Mutations in a minibinder against the OmpA-like domain of Escherichia coli YiaD

The target is the OmpA-like domain of the probable lipoprotein YiaD: GDNIILNMPNNVTFDSSSATLKPAGANTLTGVAMVLKEYPKTAVNVIGYTDSTGGHDLNMRLSQQRADSVASALITQGVDASRIRTQGLGPANPIASNSTAEGKAQNRRVEITLSPL

The starting design is an 80-residue minibinder: QSKREYMRKVRRALVKLMEERAEKGGPKLMEGIKLRDGESLMEFSTLGLKHEQLRKLFKKVKKELKELIKEELDEEAEEQ

Structure prediction before any mutation:
């Protein structure tokens, strides 16, 4: 319905195998935070995803840490923490094929879902 | 009803953000964020349209969006 999904690819958002934000990722989130502050009646759900390769437990942890890093960046920019939830879902909910390099790159992402309060 | 219109304002502000970043950084900034929702906002780059045609369209939409955002902010102020 009324939800908005922001798709942030991991390769432009984070350092490799890390939850540390690249400058481009941090800069993008500064802009997103400006919009979220202008429209405070929005709930923010940050979900991290991986591709299907590697260990399941590692993917669950890394995806959660990445979601937390995104949330922390938004909070640092003034978005009320009570509006934000995070989740790491590892290889769940692929949006492209895990059988191709291009598809795996698309699956490696953080989704920020905005919904009305 | 009110929530739907509110989220339309949010969506328009996010589109403005993406257009401003695309103007300043070109294709690299367009990789920083992709917008999807339950209403069809298509990625124009996947339709075979030339980059220049898309830029002209986005400039027109950006101008119209700024006017709509200003009008809606004025309406919100009056409601207080």

The site combines the target's N-terminal strand, from Asp2 to Asn7, with a helix bearing Asn27, Gly31, Val32 and Val35, and the following loop with Tyr39. The binder lays its first helix across this largely nonpolar surface, while its first strand makes backbone hydrogen bonds to target Ile5 and Asn7.

All structures and effects on binding are computed, not measured, and may be mistaken. Each mutant is made from, and compared with, the best design so far, called the template.

For the mutant with p.Lys9Glu, p.Lys34Phe and p.Leu35Glu, the interface is predicted to bind better. Binder Glu9 rests against target Tyr39 as the lysine did. In the binder's first strand, position 34 loses its backbone hydrogen bond to target Asn7, and neither Phe34 nor Glu35 finds a lasting partner. The binder shifts on the target, and the local contacts do not explain the gain. All three mutations enter the template.

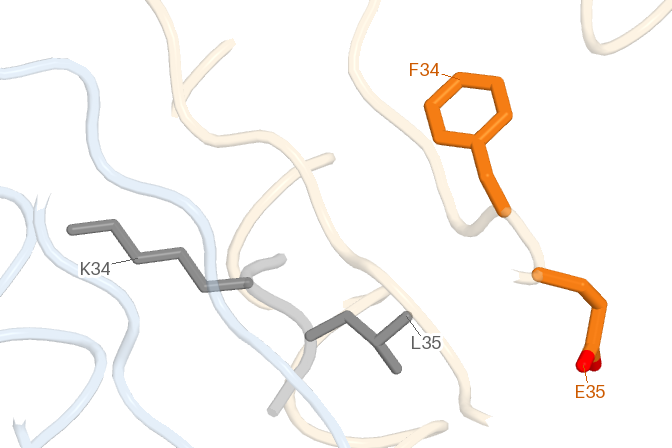
Close-up of p.Leu35Glu and p.Lys34Phe with the old binder laid onto the new pose, old side chains gray and new ones orange; target residues, otherwise blue, are too distant to be drawn. These views use one predicted model apiece and draw its polar contacts as dashes; the discussion ignores those that don't recur across predictions.

Following p.Val10Trp and p.Gly38Ser, the complex is predicted to be far less stable. In the template, binder Val10 sits against target Ile4 and Tyr39, and binder Gly38 pairs its backbone with target Gly1. The mutant cannot be placed reliably. An indole may be too large for the valine's space, or the loop may need glycine's flexibility. Neither mutation is kept.

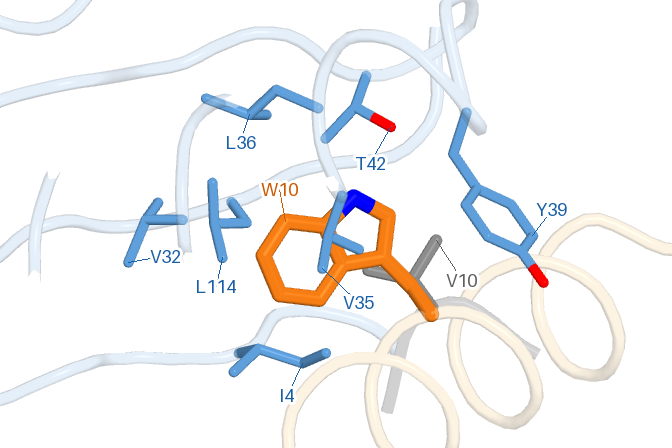
Close-up of p.Val10Trp with target Ile4, Val35, Tyr39 and their neighbours.

For p.Ser45Phe, we'd expect binding about on par with the template's. Ser45, in the binder's second strand, has no persistent contact, whereas phenylalanine reaches target Leu6, Thr28 and Val32 and pairs its backbone with target Asn7. The binder repositions and makes further contacts, which apparently amounts to exchanging one arrangement for an equivalent one. The template keeps serine.

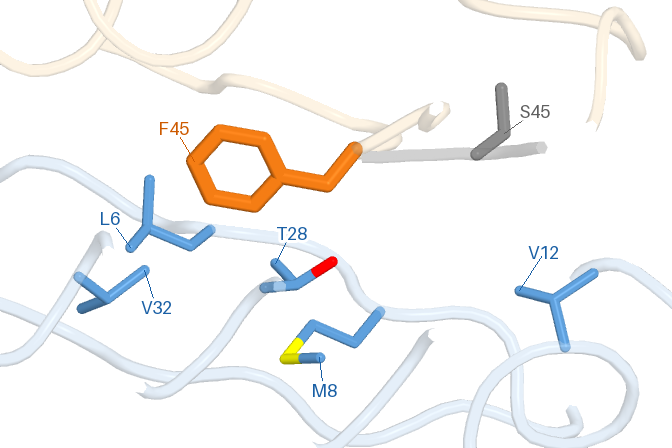
Close-up of p.Ser45Phe with target Leu6, Met8, Val12, Thr28 and Val32.

If the binder acquires p.Gly26Asn and p.Gly32Val, the modelled complex is slightly more stable. Binder loop position 26 has no regular partner before or after, but Val32 gives the binder's first strand a new contact with target Leu6. As the pose adjusts, binder Met30 meets target Met8 and Val32, and binder Ile33 pairs with the backbone of target Ile5, while binder Arg4 and Met7 stop packing against target Asp2. Valine favors strand geometry much more than glycine does, a plausible contribution, though it is not tested alone. Both mutations are carried forward.

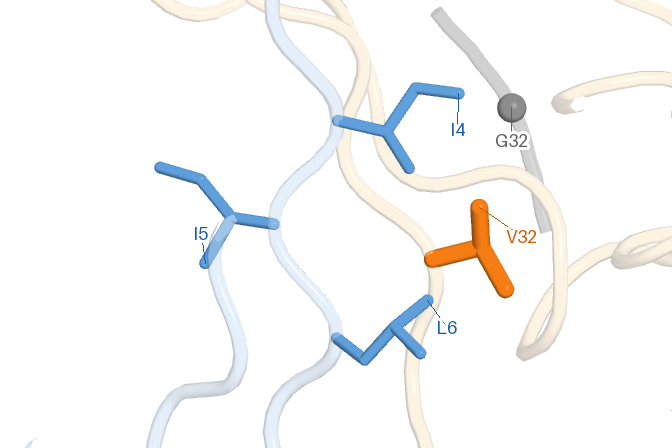
Close-up of p.Gly32Val with target Ile4, Ile5 and Leu6, the old binder laid onto the new pose.

In the mutant with p.Arg4Tyr and p.Leu17Arg, predicted recognition of the target is poorer. Binder position 4 trades a salt bridge with target Asp2 for simple packing. Further along the binder helix, Leu17 lies on target Gly31 and Val32, whereas arginine lies on Met34 and Val35 and forms a salt bridge with target Glu38. That new ion pair may not repay the loss of the old one or the cost of putting a charge on a nonpolar patch. The template stands.

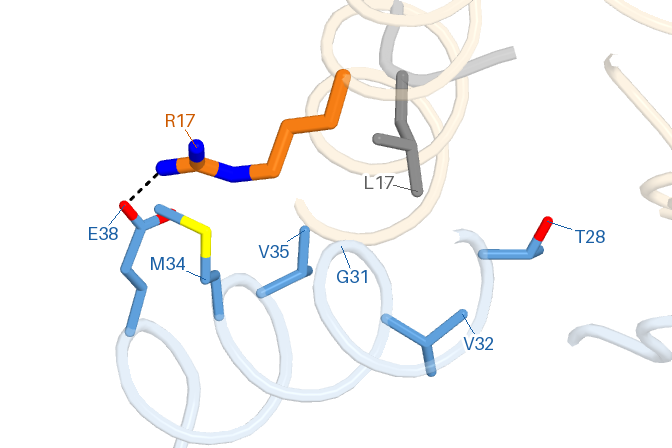
Close-up of p.Leu17Arg with target Gly31, Val32, Met34, Val35 and Glu38.

The p.Asp37Asn mutant is predicted to bind far more tightly than the template. This binder loop residue hydrogen-bonds to the backbone of target Gly1 in the same way before and after. The differences lie along the binder helix: Arg11 gains a salt bridge to target Asp2, Met7 moves from target Thr42 to Asp2, Leu17 reaches target Met34, and Ala13 leaves target Val35. Asparagine keeps aspartate's shape without its charge, so it may relieve repulsion near target Asp2. The mutation joins the template.

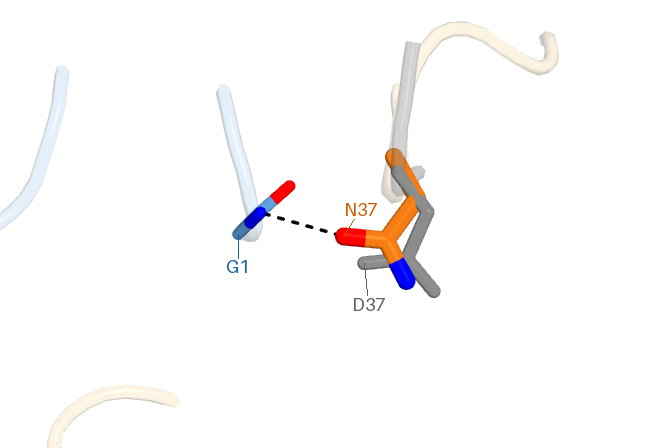
Close-up of p.Asp37Asn with target Gly1.

For the mutant with p.Glu9Arg, p.Ile33Val and p.Glu35His, the computed interface binds worse. Binder position 9 still touches target Tyr39, and position 33 still pairs with target Ile5. Binder Glu35 by now holds target Asn3 through both backbone and side chain; histidine keeps the backbone pairing and adds packing on target Ile5, but lacks the side-chain hydrogen bond. That loss could matter, as could the charge reversal at position 9. None is retained.

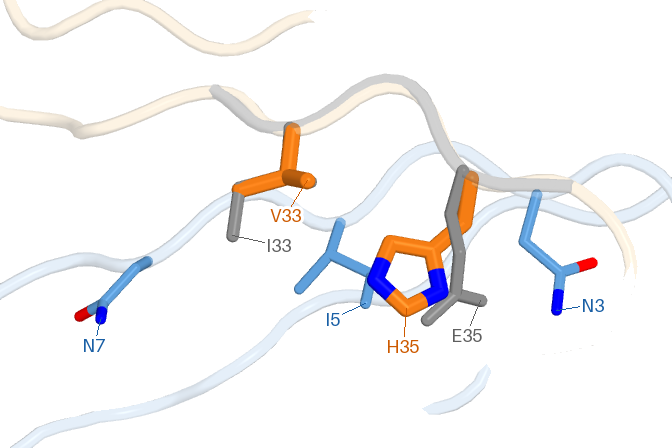
Close-up of p.Glu35His and p.Ile33Val with target Asn3, Ile5 and Asn7.

Following p.Glu35Ser, the modelled complex is far less stable. Binder position 35 leaves target Asn3 and hydrogen-bonds to target Asn7 instead, and the binder shifts. Its Arg11 loses target Asp2, and its Leu17 loses target Met34 and Val35. Glutamate's reach to Asn3 probably helps keep the strands aligned in a way that a short serine cannot. Glu35 stays.

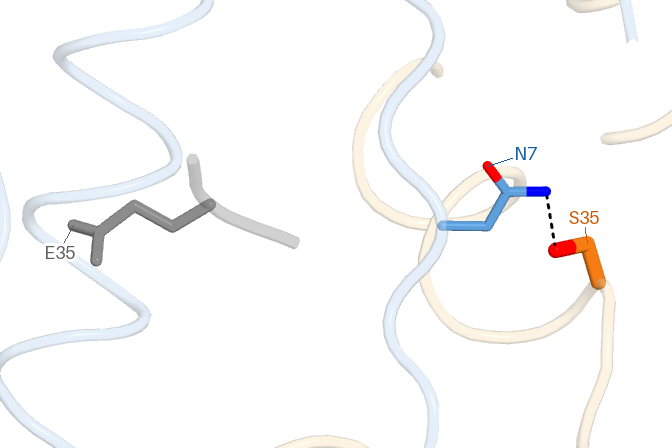
Close-up of p.Glu35Ser with target Asn7, the old binder laid onto the new pose.

For p.Pro27Leu with p.Glu31His, we'd expect binding similar to the template's. Binder Pro27 touches target Ala24 and Asn27 and makes a backbone hydrogen bond to Thr28; leucine only leans on that threonine. Binder His31 keeps the backbone pairing with target Asn7 but drops glutamate's side-chain bond. These contacts seem dispensable, or are offset by gains such as binder Met30 against target Met8. The template is unchanged.

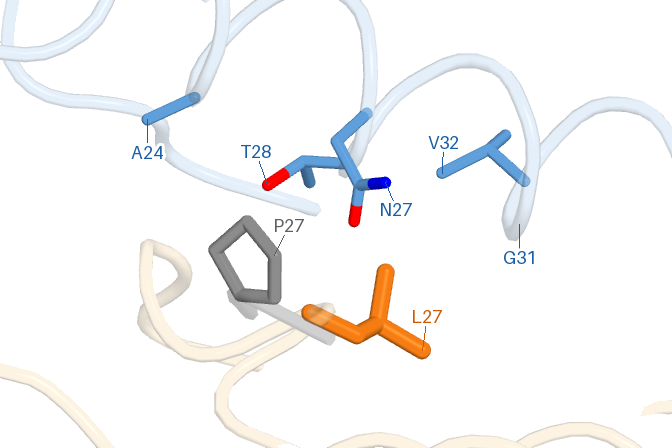
Close-up of p.Pro27Leu with target Ala24, Asn27, Thr28, Gly31 and Val32.

If the binder acquires p.Leu29Trp, p.Phe34Leu and p.Arg36Ser, the complex is expected to be far less stable. All lie in the binder's first strand. Trp29 still covers target Val12 and Ala24 but loses the backbone hydrogen bond to target Thr28. Leu34 only grazes target Ile4, where phenylalanine was packed, and Ser36 gives up arginine's salt bridge to target Asp2. Binder Arg11 also loses Asp2. The damage cannot be assigned to any single mutation, and all are dropped.

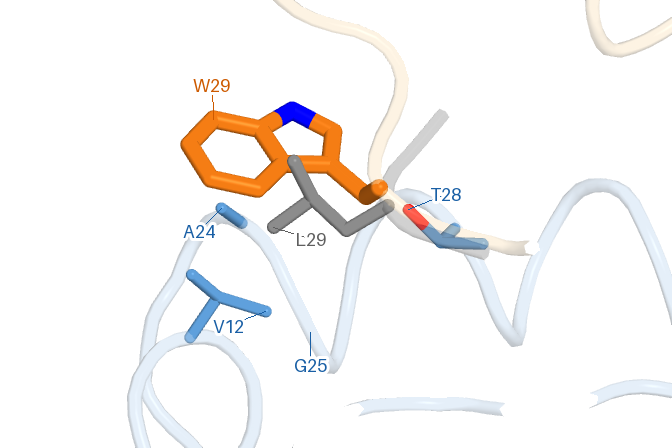
Close-up of p.Leu29Trp with target Val12, Ala24, Gly25 and Thr28.

In the mutant with p.Arg21Glu, p.Pro27Ile and p.Leu29Pro, predicted recognition is essentially intact. Binder Glu21 abandons arginine's contacts with target Asn27 and Gly31, and binder Pro29 keeps target Val12 but not Ala24 or Thr28. However, binder Lys28 and the backbone of binder Ile27 now hydrogen-bond to target Asn27, which may compensate. The mutations are not carried forward.

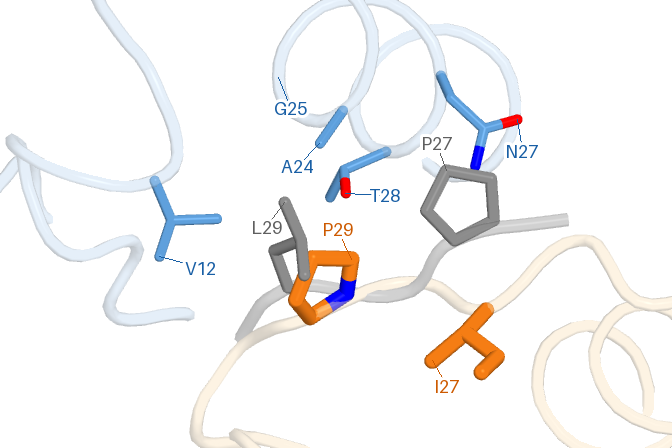
Close-up of p.Leu29Pro and p.Pro27Ile with target Val12, Ala24, Asn27 and Thr28.

The mutant with p.Leu29Pro alone is predicted to bind far less tightly than the template. Proline touches target Thr28 but loses the hydrogen bond to it, along with leucine's packing on target Val12 and Ala24. Binder Arg11 again parts from target Asp2. Proline has no backbone NH and suits strands poorly, yet the previous mutant tolerates it, so its cost appears to depend on binder position 21, 27 or both. Leu29 stays.

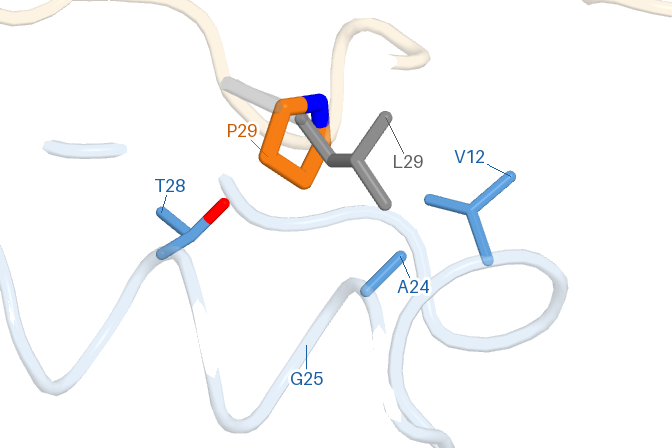
Close-up of p.Leu29Pro with target Val12, Ala24, Gly25 and Thr28.

For the mutant with p.Arg4Tyr, p.Val10Ile and p.Glu31His, the interface is predicted to bind much as before. Binder Arg4 only brushes target Asp2 in this template, so tyrosine packs there with no salt bridge to lose. Binder Ile10 keeps valine's contacts with target Ile4 and Tyr39, and binder His31 again retains just the backbone pairing with target Asn7. The template remains as it is.

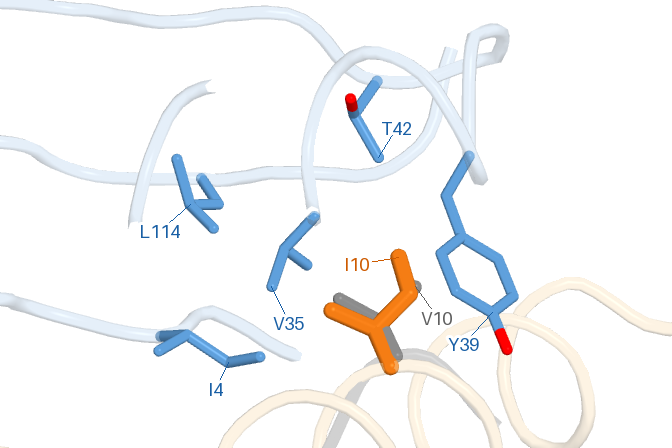
Close-up of p.Val10Ile with target Ile4, Val35, Tyr39, Thr42 and Leu114.

Following p.Arg4Asn and p.Asn37Thr, the computed complex is far less stable. Binder Asn4 gains a hydrogen bond to the backbone of target Asp2. Binder Thr37 still bonds to target Gly1, but no longer backbone to backbone, and binder Met7 and Arg11 both lose target Asp2. Threonine's branching may distort the loop, which would mean that neutrality at position 37 is not enough, although a cost from Asn4 cannot be excluded. Neither is kept.

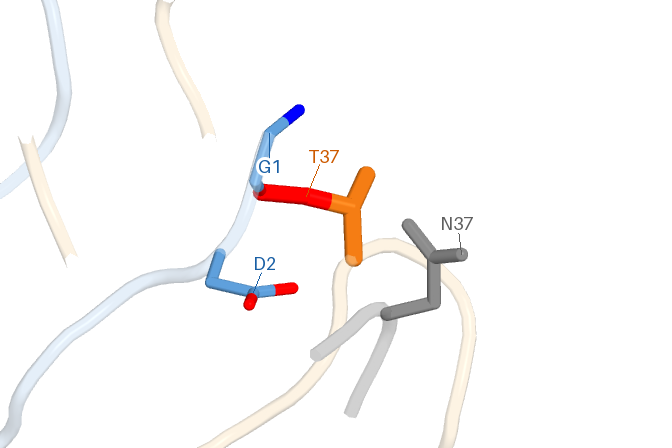
Close-up of p.Asn37Thr with target Gly1 and Asp2.

For p.Val10Ile, p.Ala13Trp and p.Pro27Leu together, we'd expect binding roughly level with the template's. Binder Ile10 keeps target Ile4 and Tyr39, and binder Leu27 again touches only target Thr28. Binder Trp13 extends alanine's contact with target Tyr39 to Val35 and Glu38, while binder Leu17 loses Val35. There seems to be room for bulk at position 13, with no net benefit in this combination, and the template is retained.

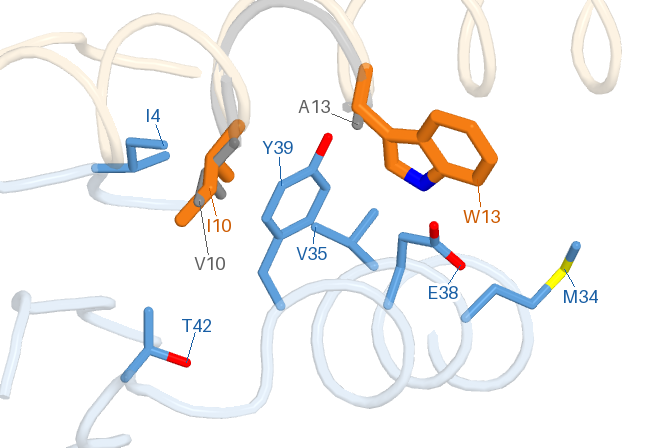
Close-up of p.Val10Ile and p.Ala13Trp with target Ile4, Val35, Glu38 and Tyr39.

The best design overall carries p.Lys9Glu, p.Gly26Asn, p.Gly32Val, p.Lys34Phe, p.Leu35Glu and p.Asp37Asn. Its interface is modelled with confidence, and it is predicted to bind far better than the start. Its sequence is: QSKREYMREVRRALVKLMEERAEKGNPKLMEVIFERNGESLMEFSTLGLKHEQLRKLFKKVKKELKELIKEELDEEAEEQ

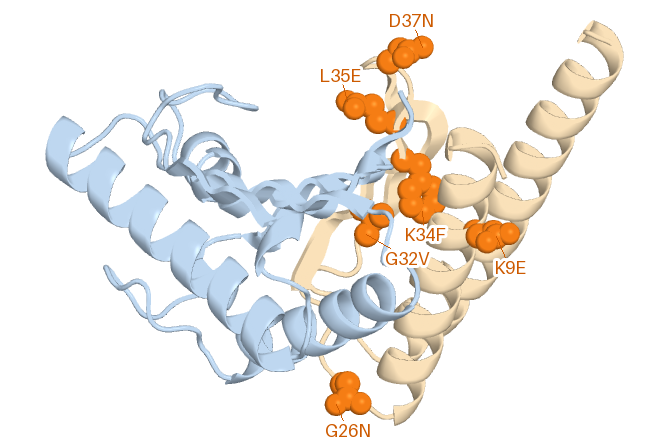
The whole final complex, with the target pale blue, the binder pale orange and side chains that differ from the start as orange spheres.

The predictions favor a binder that pairs a strand with the target from Gly1 to Asn7 and covers the adjoining nonpolar surface with a helix. The clearest preferences, each isolated by a single mutation, are asparagine over aspartate at binder position 37, glutamate over serine at 35, facing target Asn3, and leucine over proline at 29, against target Val12 and Ala24. Binder Arg11 and Arg36 supply positive charge around target Asp2. The Arg11 salt bridge disappears in every large setback after it forms, so it may mark the favored pose.

Nonpolar packing comes from binder Met7, Val10 and Phe34 on target Ile4, binder Met30 and Val32 on target Leu6, and binder Leu17 on the target helix, though none is tested alone. Isoleucine at binder position 10, tryptophan at 13, leucine at 27 and histidine at 31 are tolerated in the combinations tried. Beyond Asp37, Ser35 and an uncompensated Pro29, the predictions disfavor binder combinations that put tryptophan at 10, arginine at 17 or threonine at 37, or that shorten the side chains at 34 and 36.